Mutating a minibinder against a pyridoxamine 5'-phosphate oxidase domain protein

The target was a bacterial pyridoxamine 5'-phosphate oxidase N-terminal domain-containing protein.

Target sequence: MSELKQRIFEAAKDFQLINFASVTEDGKPWVRYVVGKADDKLVFRFCTSINSRKVGQIRKDPNVHISFGAKDLESAKHFIQVEGRAEVTTDKAERESFWFDELKNYFSGPDDPNYCIIIIKPSRIEFGTMGNRTPEVWQDGKRAS

Starting minibinder: GEAELRARLQEQAQRFYKAKTDEARLAAFEEAVRTGRQIVAVAPDPEEARKVVHRTLIVMIQIDLIAREGH

This is the structural model for those sequences.
């Protein structure tokens, strides 16, 4: 894992508030808070209800964006932006792997038909820090270019 | 002490999840935030305490965010 990839993972590996942007049916940005995290491949995940507006938006246009890393002025250390494509899944393995007991407070279980996982595969991540006006750029190495 | 505060935090999280009014839900969350601060302030390992408190609070927020979208 590259040094930049590892630093992004360290900033993204724990559940946290992220700003998640999707495209509305009429082509406008729509942003909301979600709670999610990334794995060591920098794939981001959060769960939601399959009937939510964002699910409909993602199904129509999978282009999404994420920003996170700065919670307040005192702890503002990272300014991270993620360009990627989102997928809505009810795959059994994905739902079981993401599941934790507190979700019972909203979903009946990992087989709840309303429970879905949003998977975001990044194409480009800009890793900004307070001390450097030029962000470091990570790009998905699986693509030709 | 710290053990009593940690038990209180978990009780406050349960009140948050079970709250039937917005007022009760907000009150439980605000109490959990204050209890979390107390835990970190008295913990012999403040870094571990911050992680536990963060996990408890972020999951409460996560469930609330999902629930808001179910309206």
């Amino acid at each position: 894992m590259s040094e930049l990839k590892q630093r992004i993972f360290e900033a993204a590996k724990d559940f946290q508030l992220i700003n998640f942007a999707s495209v509305t049916e009429d082509g406008k940005p729509w942003v909301r808070y979600v709670v999610g995290k990334a794995d060591d491949k920098l794939v981001f995940r959060f769960c939601t209800s399959i009937n939510s507006r964002k699910v409909g938006q993602i199904r129509k246009d999978p282009n999404v964006h994420i920003s996170f890393g700065a919670k307040d002025l005192e702890s503002a250390k990272h300014f991270i932006q993620v360009e990627g494509r989102a997928e809505v899944t009810t795959d059994k393995a994905e739902r079981e792997s993401f599941w934790f007991d507190e979700l019972k407070n909203y979903f009946s279980g990992p087989d709840d038909p309303n429970y879905c996982i949003i998977i975001i595969k990044p194409s480009r991540i800009e890793f900004g820090t307070m001390g450097n006006r030029t962000p470091e750029v990570w790009q998905d190495g699986k693509r030709a270019s | 002490g710290e053990a009593e505060l940690r038990a209180r935090l978990q009780e406050q999280a349960q009140r948050f999840y079970k709250a039937k009014t917005d007022e009760a839900r907000l009150a439980a969350f605000e109490e959990a935030v204050r209890t979390g601060r107390q835990i970190v302030a008295v913990a012999p390992d403040p870094e571990e305490a911050r992680k536990v408190v963060h996990r408890t609070l972020i999951v409460m927020i996560q469930i609330d965010l999902i629930a808001r979208e179910g309206h």

All structures and effects on binding described here were computed, and none was measured.

1. Our model suggested that I66E/A67V severely hindered recognition of the target. In the parent sequence, these third-helix residues both lay against target Y106, and I66 also touched target F107. After the mutations the binder shifted: E66 hydrogen-bonded to target T48 and formed a salt bridge with target K54, V67 had no stable partner, and binder I63 left target L103. The new polar bonds apparently could not replace the hydrophobic packing, though the blame cannot be divided between the mutations.

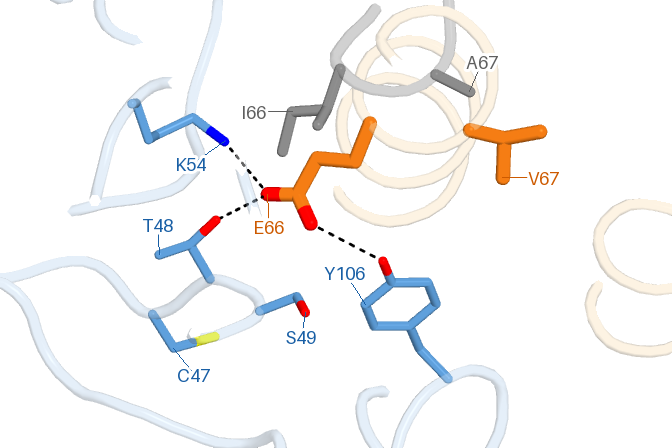
I66E/A67V near target T48, K54 and Y106, with the old binder laid onto the new pose (old side chains gray, new ones orange, target residues blue). Dashes in these pictures mark polar contacts in a single prediction; only those that persist from model to model count as bonds in the text.

2. With I58V/A67P in place, the binder was predicted to fall far short of the parent sequence, and the model could not dock it reliably. I58, in the third helix, had covered target F15, Q16 and V35. Valine offers that patch one carbon fewer, while proline at 67 would probably distort the end of the helix beside target Y106.

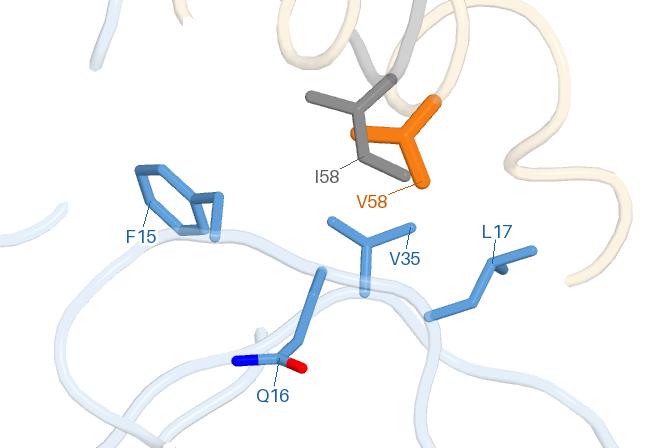
I58V with target F15, Q16, L17 and V35.

3. The binder with I58Y/E69L was predicted to do far worse than the parent sequence, again with no trustworthy placement. Tyrosine may have been too bulky for the site that held I58. Leucine in the C-terminal loop could not reproduce E69's hydrogen bond to target T48 or its salt bridge with target K54, but this variant did not show whether that mattered.

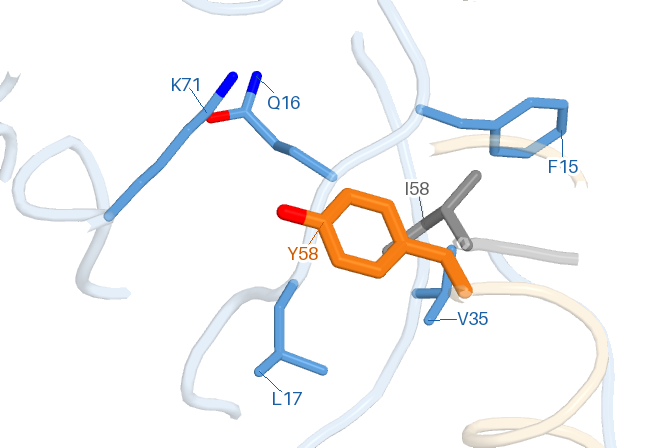
I58Y with target F15, Q16, L17 and V35.

4. Once R55K/I63E was introduced in the third helix, the modelled interaction weakened. R55 had formed a salt bridge with target E102, whereas K55 found no lasting contact despite keeping the charge. I63 had rested on target L103, but E63 only grazed target N105. A carboxylate is a poor partner for leucine and might also be repelled by target E102, so I63E was a plausible, though unproven, cause.

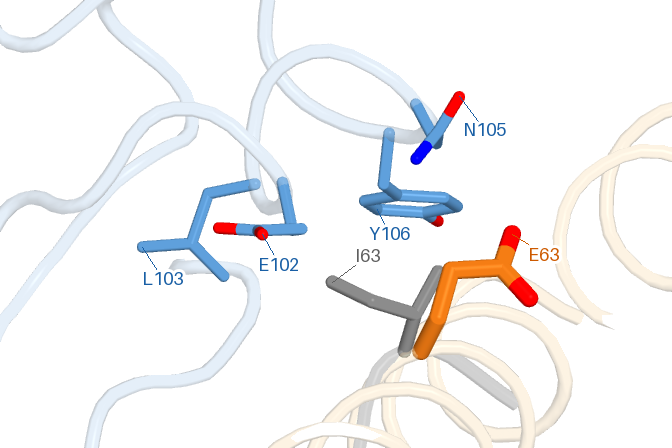
I63E with target E102, L103, N105 and Y106.

5. Our model suggested that I63V had little effect on recognition. Valine touched target N105 instead of L103, and binder Y17 picked up a contact with target E102. Position 63 seemed able to take a slightly smaller side chain of the same branched, nonpolar kind. The parent sequence was kept.

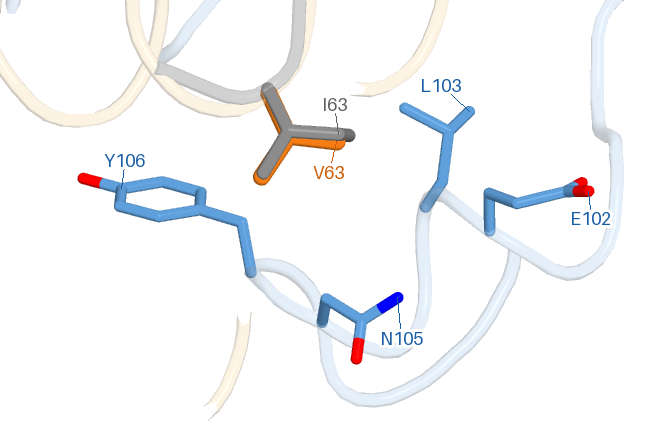
I63V with target E102, L103, N105 and Y106.

6. With Y17S/L65I in place, the binder underperformed the parent sequence by a wide margin in the prediction. The contacts did not explain this: position 17, in the first helix, still touched target N105, and position 65, in the third, still lay on target Y33 and V34. Serine offers much less surface than tyrosine and isoleucine branches closer to the backbone than leucine, so the fit may have suffered at either site.

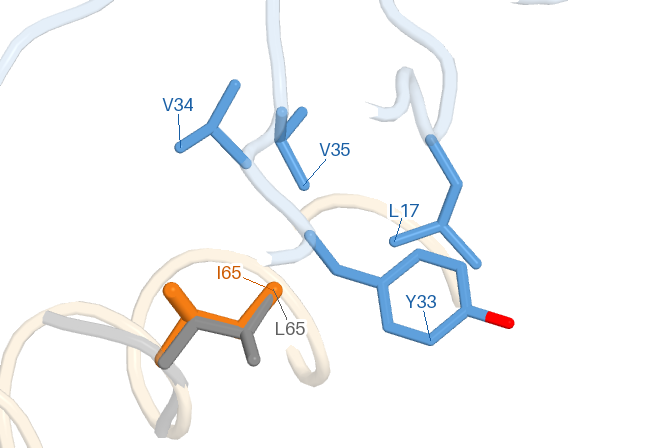
L65I with target L17, Y33, V34 and V35.

7. The binder with Y17F was predicted to roughly match the parent sequence, which was retained. Phenylalanine sat against target N105 as tyrosine had, suggesting that the hydroxyl was unnecessary. The hydrogen bond from binder E69 to target T48 disappeared at no evident cost.

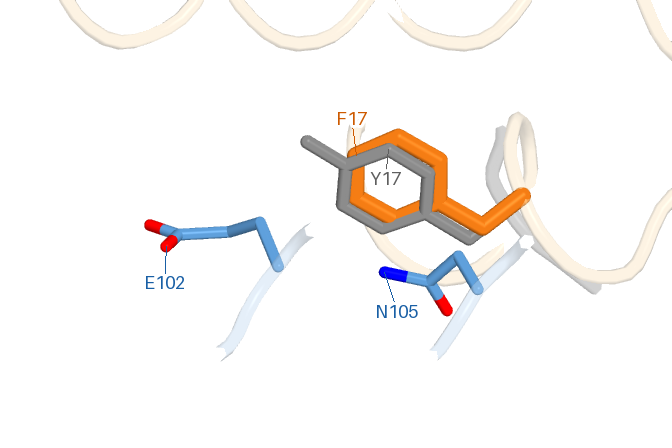
Y17F with target E102 and N105.

8. Once Q62L/I63H was introduced, the computed interaction weakened sharply and no dependable pose emerged. Q62 had reached from the third helix to target V35 and F100, and I63 to target L103. A branched leucine might fit poorly where the slimmer glutamine had been, or a polar histidine ring might be unsuitable beside L103. The two effects could not be separated.

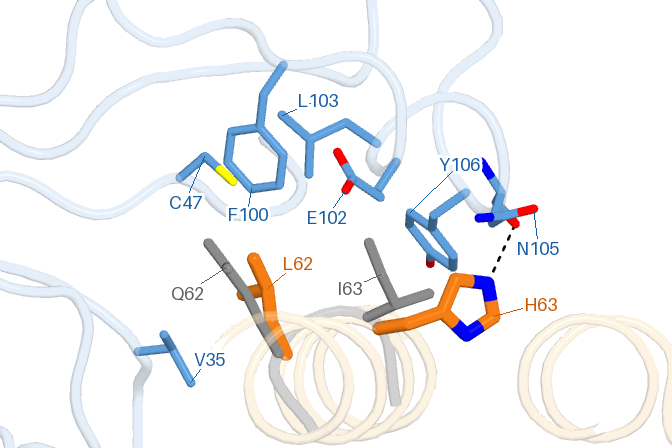
Q62L/I63H with target V35, F100, L103 and Y106.

9. Our model suggested that L65P/A67S greatly hindered recognition, leaving the binder's position uncertain. L65 had packed against the target strand carrying Y33 and V34, and A67 against target Y106. Proline lacks the backbone NH that a helix needs, so it probably disrupted the segment presenting most of the binding side chains. The serine's share was unknown.

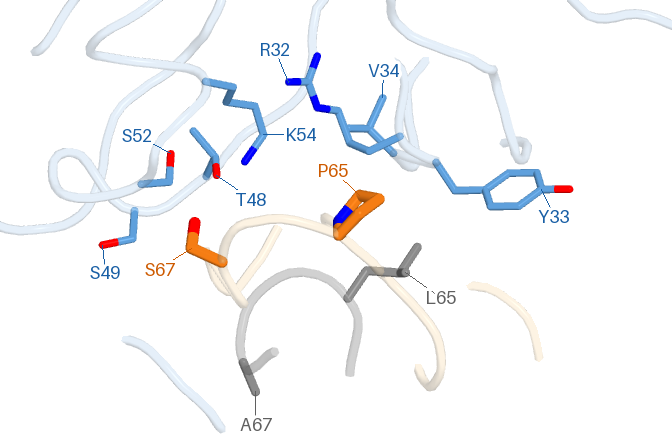
L65P/A67S laid onto the parent's pose, with target Y33, V34, T48 and K54.

10. With Y17S in place, the binder was predicted to underperform the parent sequence. Serine still touched target N105, but presumably gave less coverage than an aromatic ring. The drop was smaller than with Y17S/L65I, which implied that L65I had carried a cost of its own in that background.

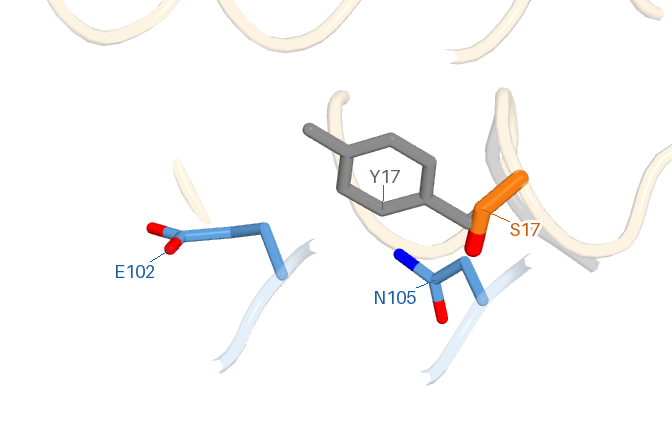
Y17S with target E102 and N105.

11. The binder with I66G was predicted to be far inferior to the parent sequence and could not be placed with confidence. Glycine removed the entire side chain that had met target Y106 and F107, and it also tends to loosen helices. As a single mutation, this gave direct evidence that position 66 mattered, probably for both packing and helix stability.

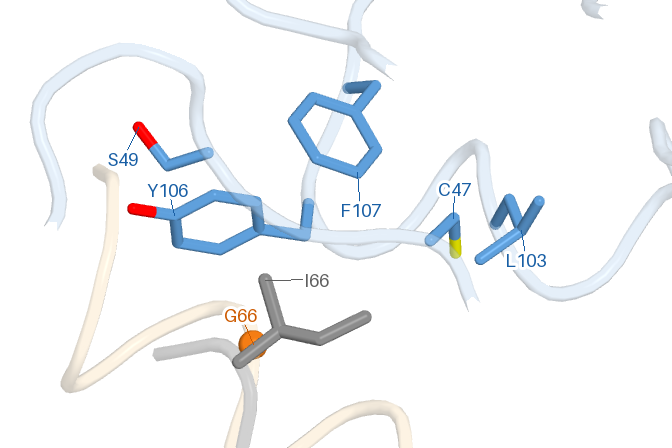
I66G laid onto the parent's pose, with target C47, L103, Y106 and F107.

12. Once V59A/I63M was introduced, the modelled interaction became much weaker. V59, in the third helix, had touched target F100 and E102, but alanine reached only E102. M63 lay against target Y106 instead of L103. Binder Q62 also lost target F100, and binder I58 lost target Q16. Binder E69 exchanged its hydrogen bond to target T48 for a salt bridge with target R32, which apparently did not make up for the poorer coverage of the hydrophobic surface.

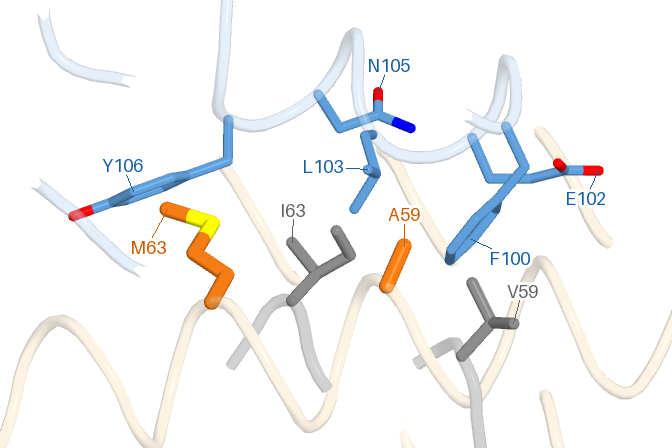
V59A/I63M with target F100, E102, L103 and Y106.

13. Our model suggested that Y17T hindered recognition. Threonine kept the contact with target N105, but binder I58, I63 and E69 lost their links to target F15, L103 and T48, respectively. Together with the serine and phenylalanine results, this hinted that a large ring at 17 helped seat the rest of the interface.

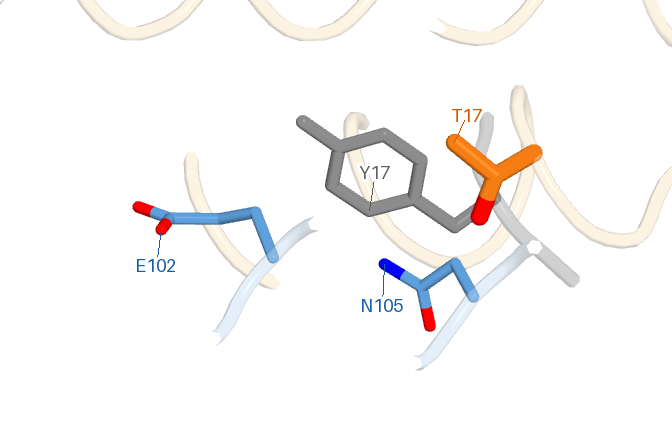
Y17T with target E102 and N105.

14. With Y17R/R55S in place, the binder was predicted to trail the parent sequence. R17 still met target N105, while S55 gave up the salt bridge with target E102 and found no steady replacement. New hydrogen bonds from binder H54 and E69 to the backbones of target F15 and S49, respectively, did not rescue it. Losing the ring at 17 may have contributed, but neither mutation was tested alone.

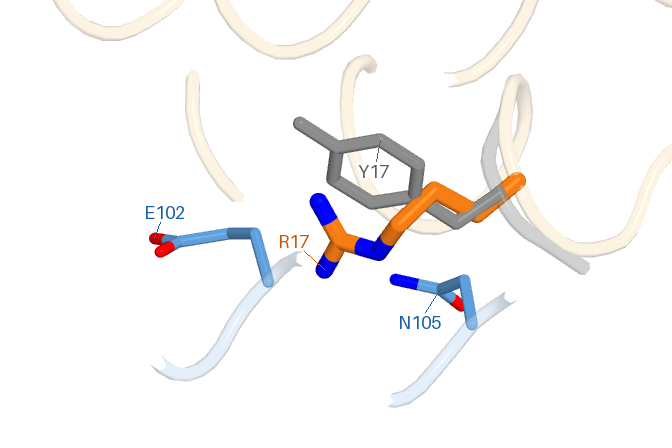
Y17R with target E102 and N105.

15. The binder with Y17Q/I58T also underperformed the parent sequence in the prediction. Q17 stayed on target N105, but T58 merely brushed target F15 and V35 and no longer reached Q16. The salt bridge between binder R55 and target E102 was lost too. A smaller, more polar residue probably suited this largely nonpolar patch poorly, although the missing ring at 17 was another candidate.

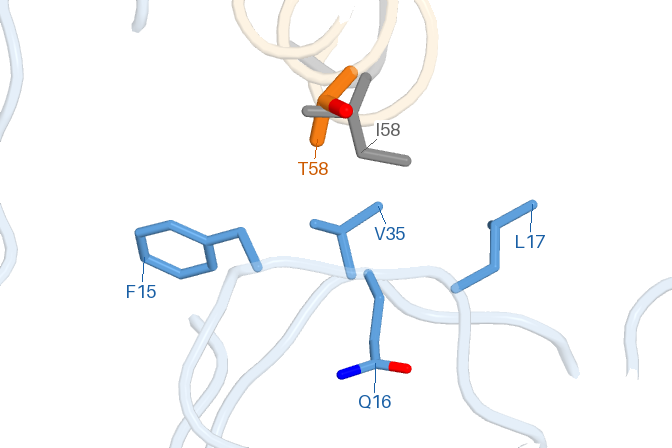
I58T with target F15, Q16, L17 and V35.

16. Once R55M was introduced, the predicted interaction persisted almost unaltered, and the parent sequence stayed. Methionine traded the salt bridge with target E102 for packing against target F15. Binder H54 gained a hydrogen bond to the F15 backbone, while binder E69 lost its bond to target T48. The salt bridge thus seemed replaceable when position 55 found another contact, which neither lysine nor serine had done.

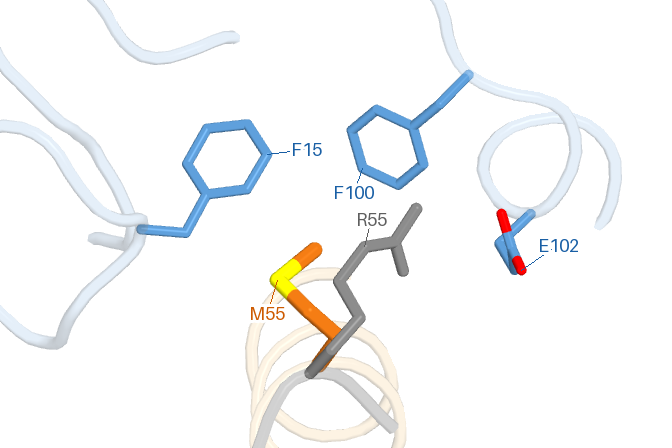
R55M with target F15, F100 and E102.

17. Our model suggested that H71N enhanced recognition. The C-terminal histidine had made no consistent contact, whereas N71 lay against target R32 and hydrogen-bonded through its backbone to target K54. Binder G70 added a backbone hydrogen bond to target R53. In exchange, binder E69 let go of target T48 and K54, and binder I58 of target F15. The smaller residue may have let the tail settle among these basic side chains. This variant became the parent sequence.

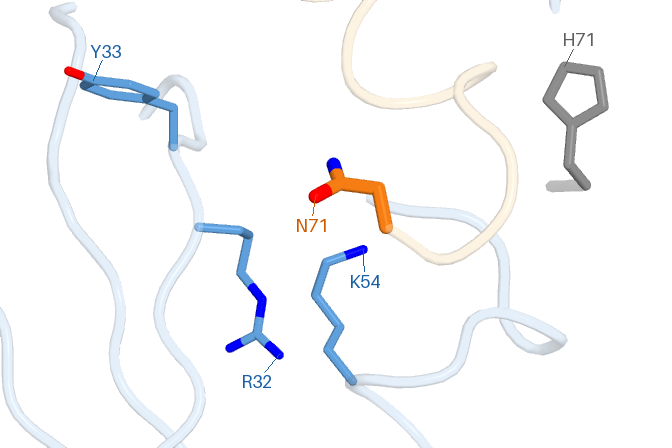
H71N with target R32, Y33 and K54, with the old binder laid onto the new pose.

18. With Q62M/G70D in place, the binder was predicted to outperform the H71N parent sequence. M62 kept glutamine's contacts with target V35 and F100 and added F15, a sensible fit for a flexible, nonpolar chain. D70 kept the backbone hydrogen bond to target R53 and brought negative charge to a basic region, although it made no salt bridge. Binder I58 regained target F15, and binder H54 and N71 hydrogen-bonded to the backbones of target F15 and Y33, respectively. Neither mutation could be credited alone, and both were carried forward.

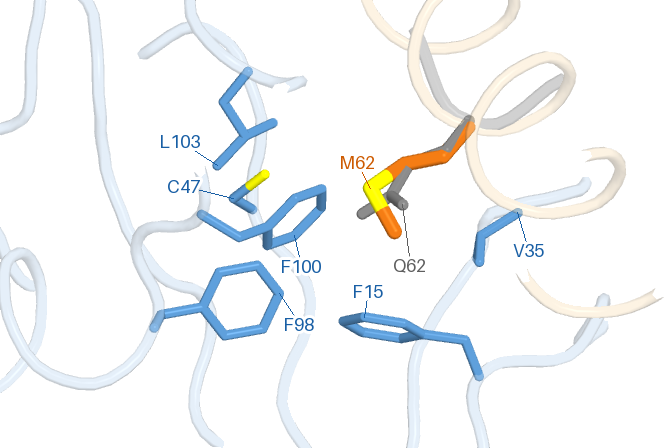
Q62M with target F15, V35, C47 and F100.

19. The binder with M62I was predicted to fall far below the new parent sequence. Isoleucine touched the same target residues, F15, V35 and F100, and the only contact lost was binder H54's hydrogen bond to the F15 backbone, which hardly explained so large a drop. Shape probably mattered as well as hydrophobicity: glutamine and methionine are both unbranched near the backbone, while isoleucine and the leucine of variant 8 are bulkier there.

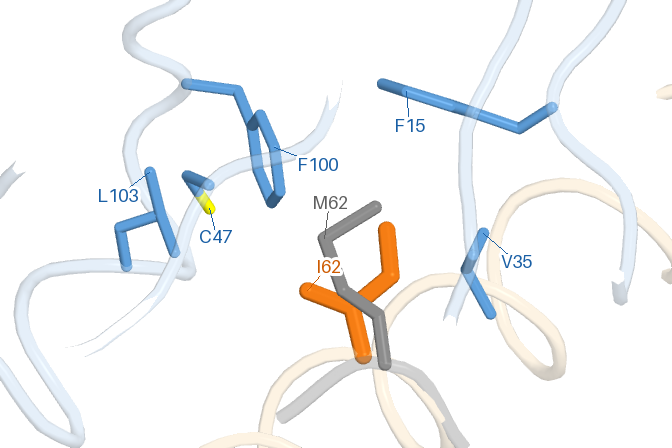
M62I with target F15, V35, C47 and F100.

The best design overall was variant 18, which carried Q62M/G70D/H71N. It had a confidently modelled interface and was predicted to bind far better than the starting minibinder.

Final sequence: GEAELRARLQEQAQRFYKAKTDEARLAAFEEAVRTGRQIVAVAPDPEEARKVVHRTLIVMIMIDLIAREDN

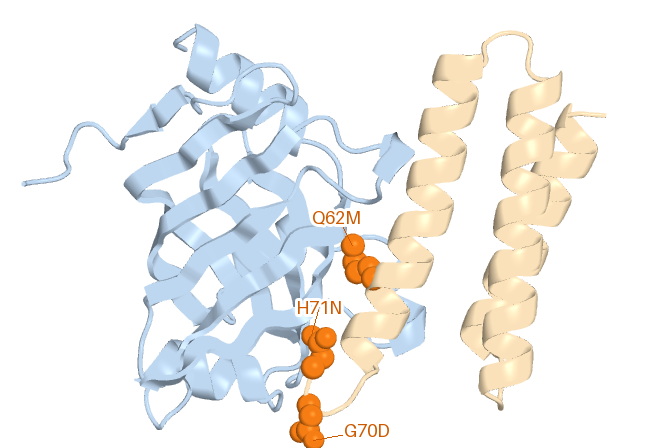
The final complex, with the target in pale blue, the binder in pale orange and the side chains that differ from the start as orange spheres.

Overall, the predictions favored an intact third helix laying nonpolar side chains across the target: binder I58 on target F15, Q16 and V35, V59 on F100, M62 on F15, V35 and F100, L65 on Y33 and V34, I66 on Y106 and F107, and A67 on Y106. The evidence was most direct for methionine over isoleucine at 62 and for keeping a substantial side chain at 66, since the other positions here were changed only in pairs. Binder position 63 accepted isoleucine or valine, and 55 accepted arginine facing target E102 or methionine facing target F15. Position 17 did best with an aromatic ring against target N105. The favored tail was polar, with D70 and N71 hydrogen-bonding to target R53, K54 and Y33.

The predictions argued against proline or glycine in the third helix, small polar residues at 17, and isoleucine at 62 or, less directly, 65. Variants that placed charged or polar residues at 58, 63 or 66 also fared poorly, even when they gained new polar bonds.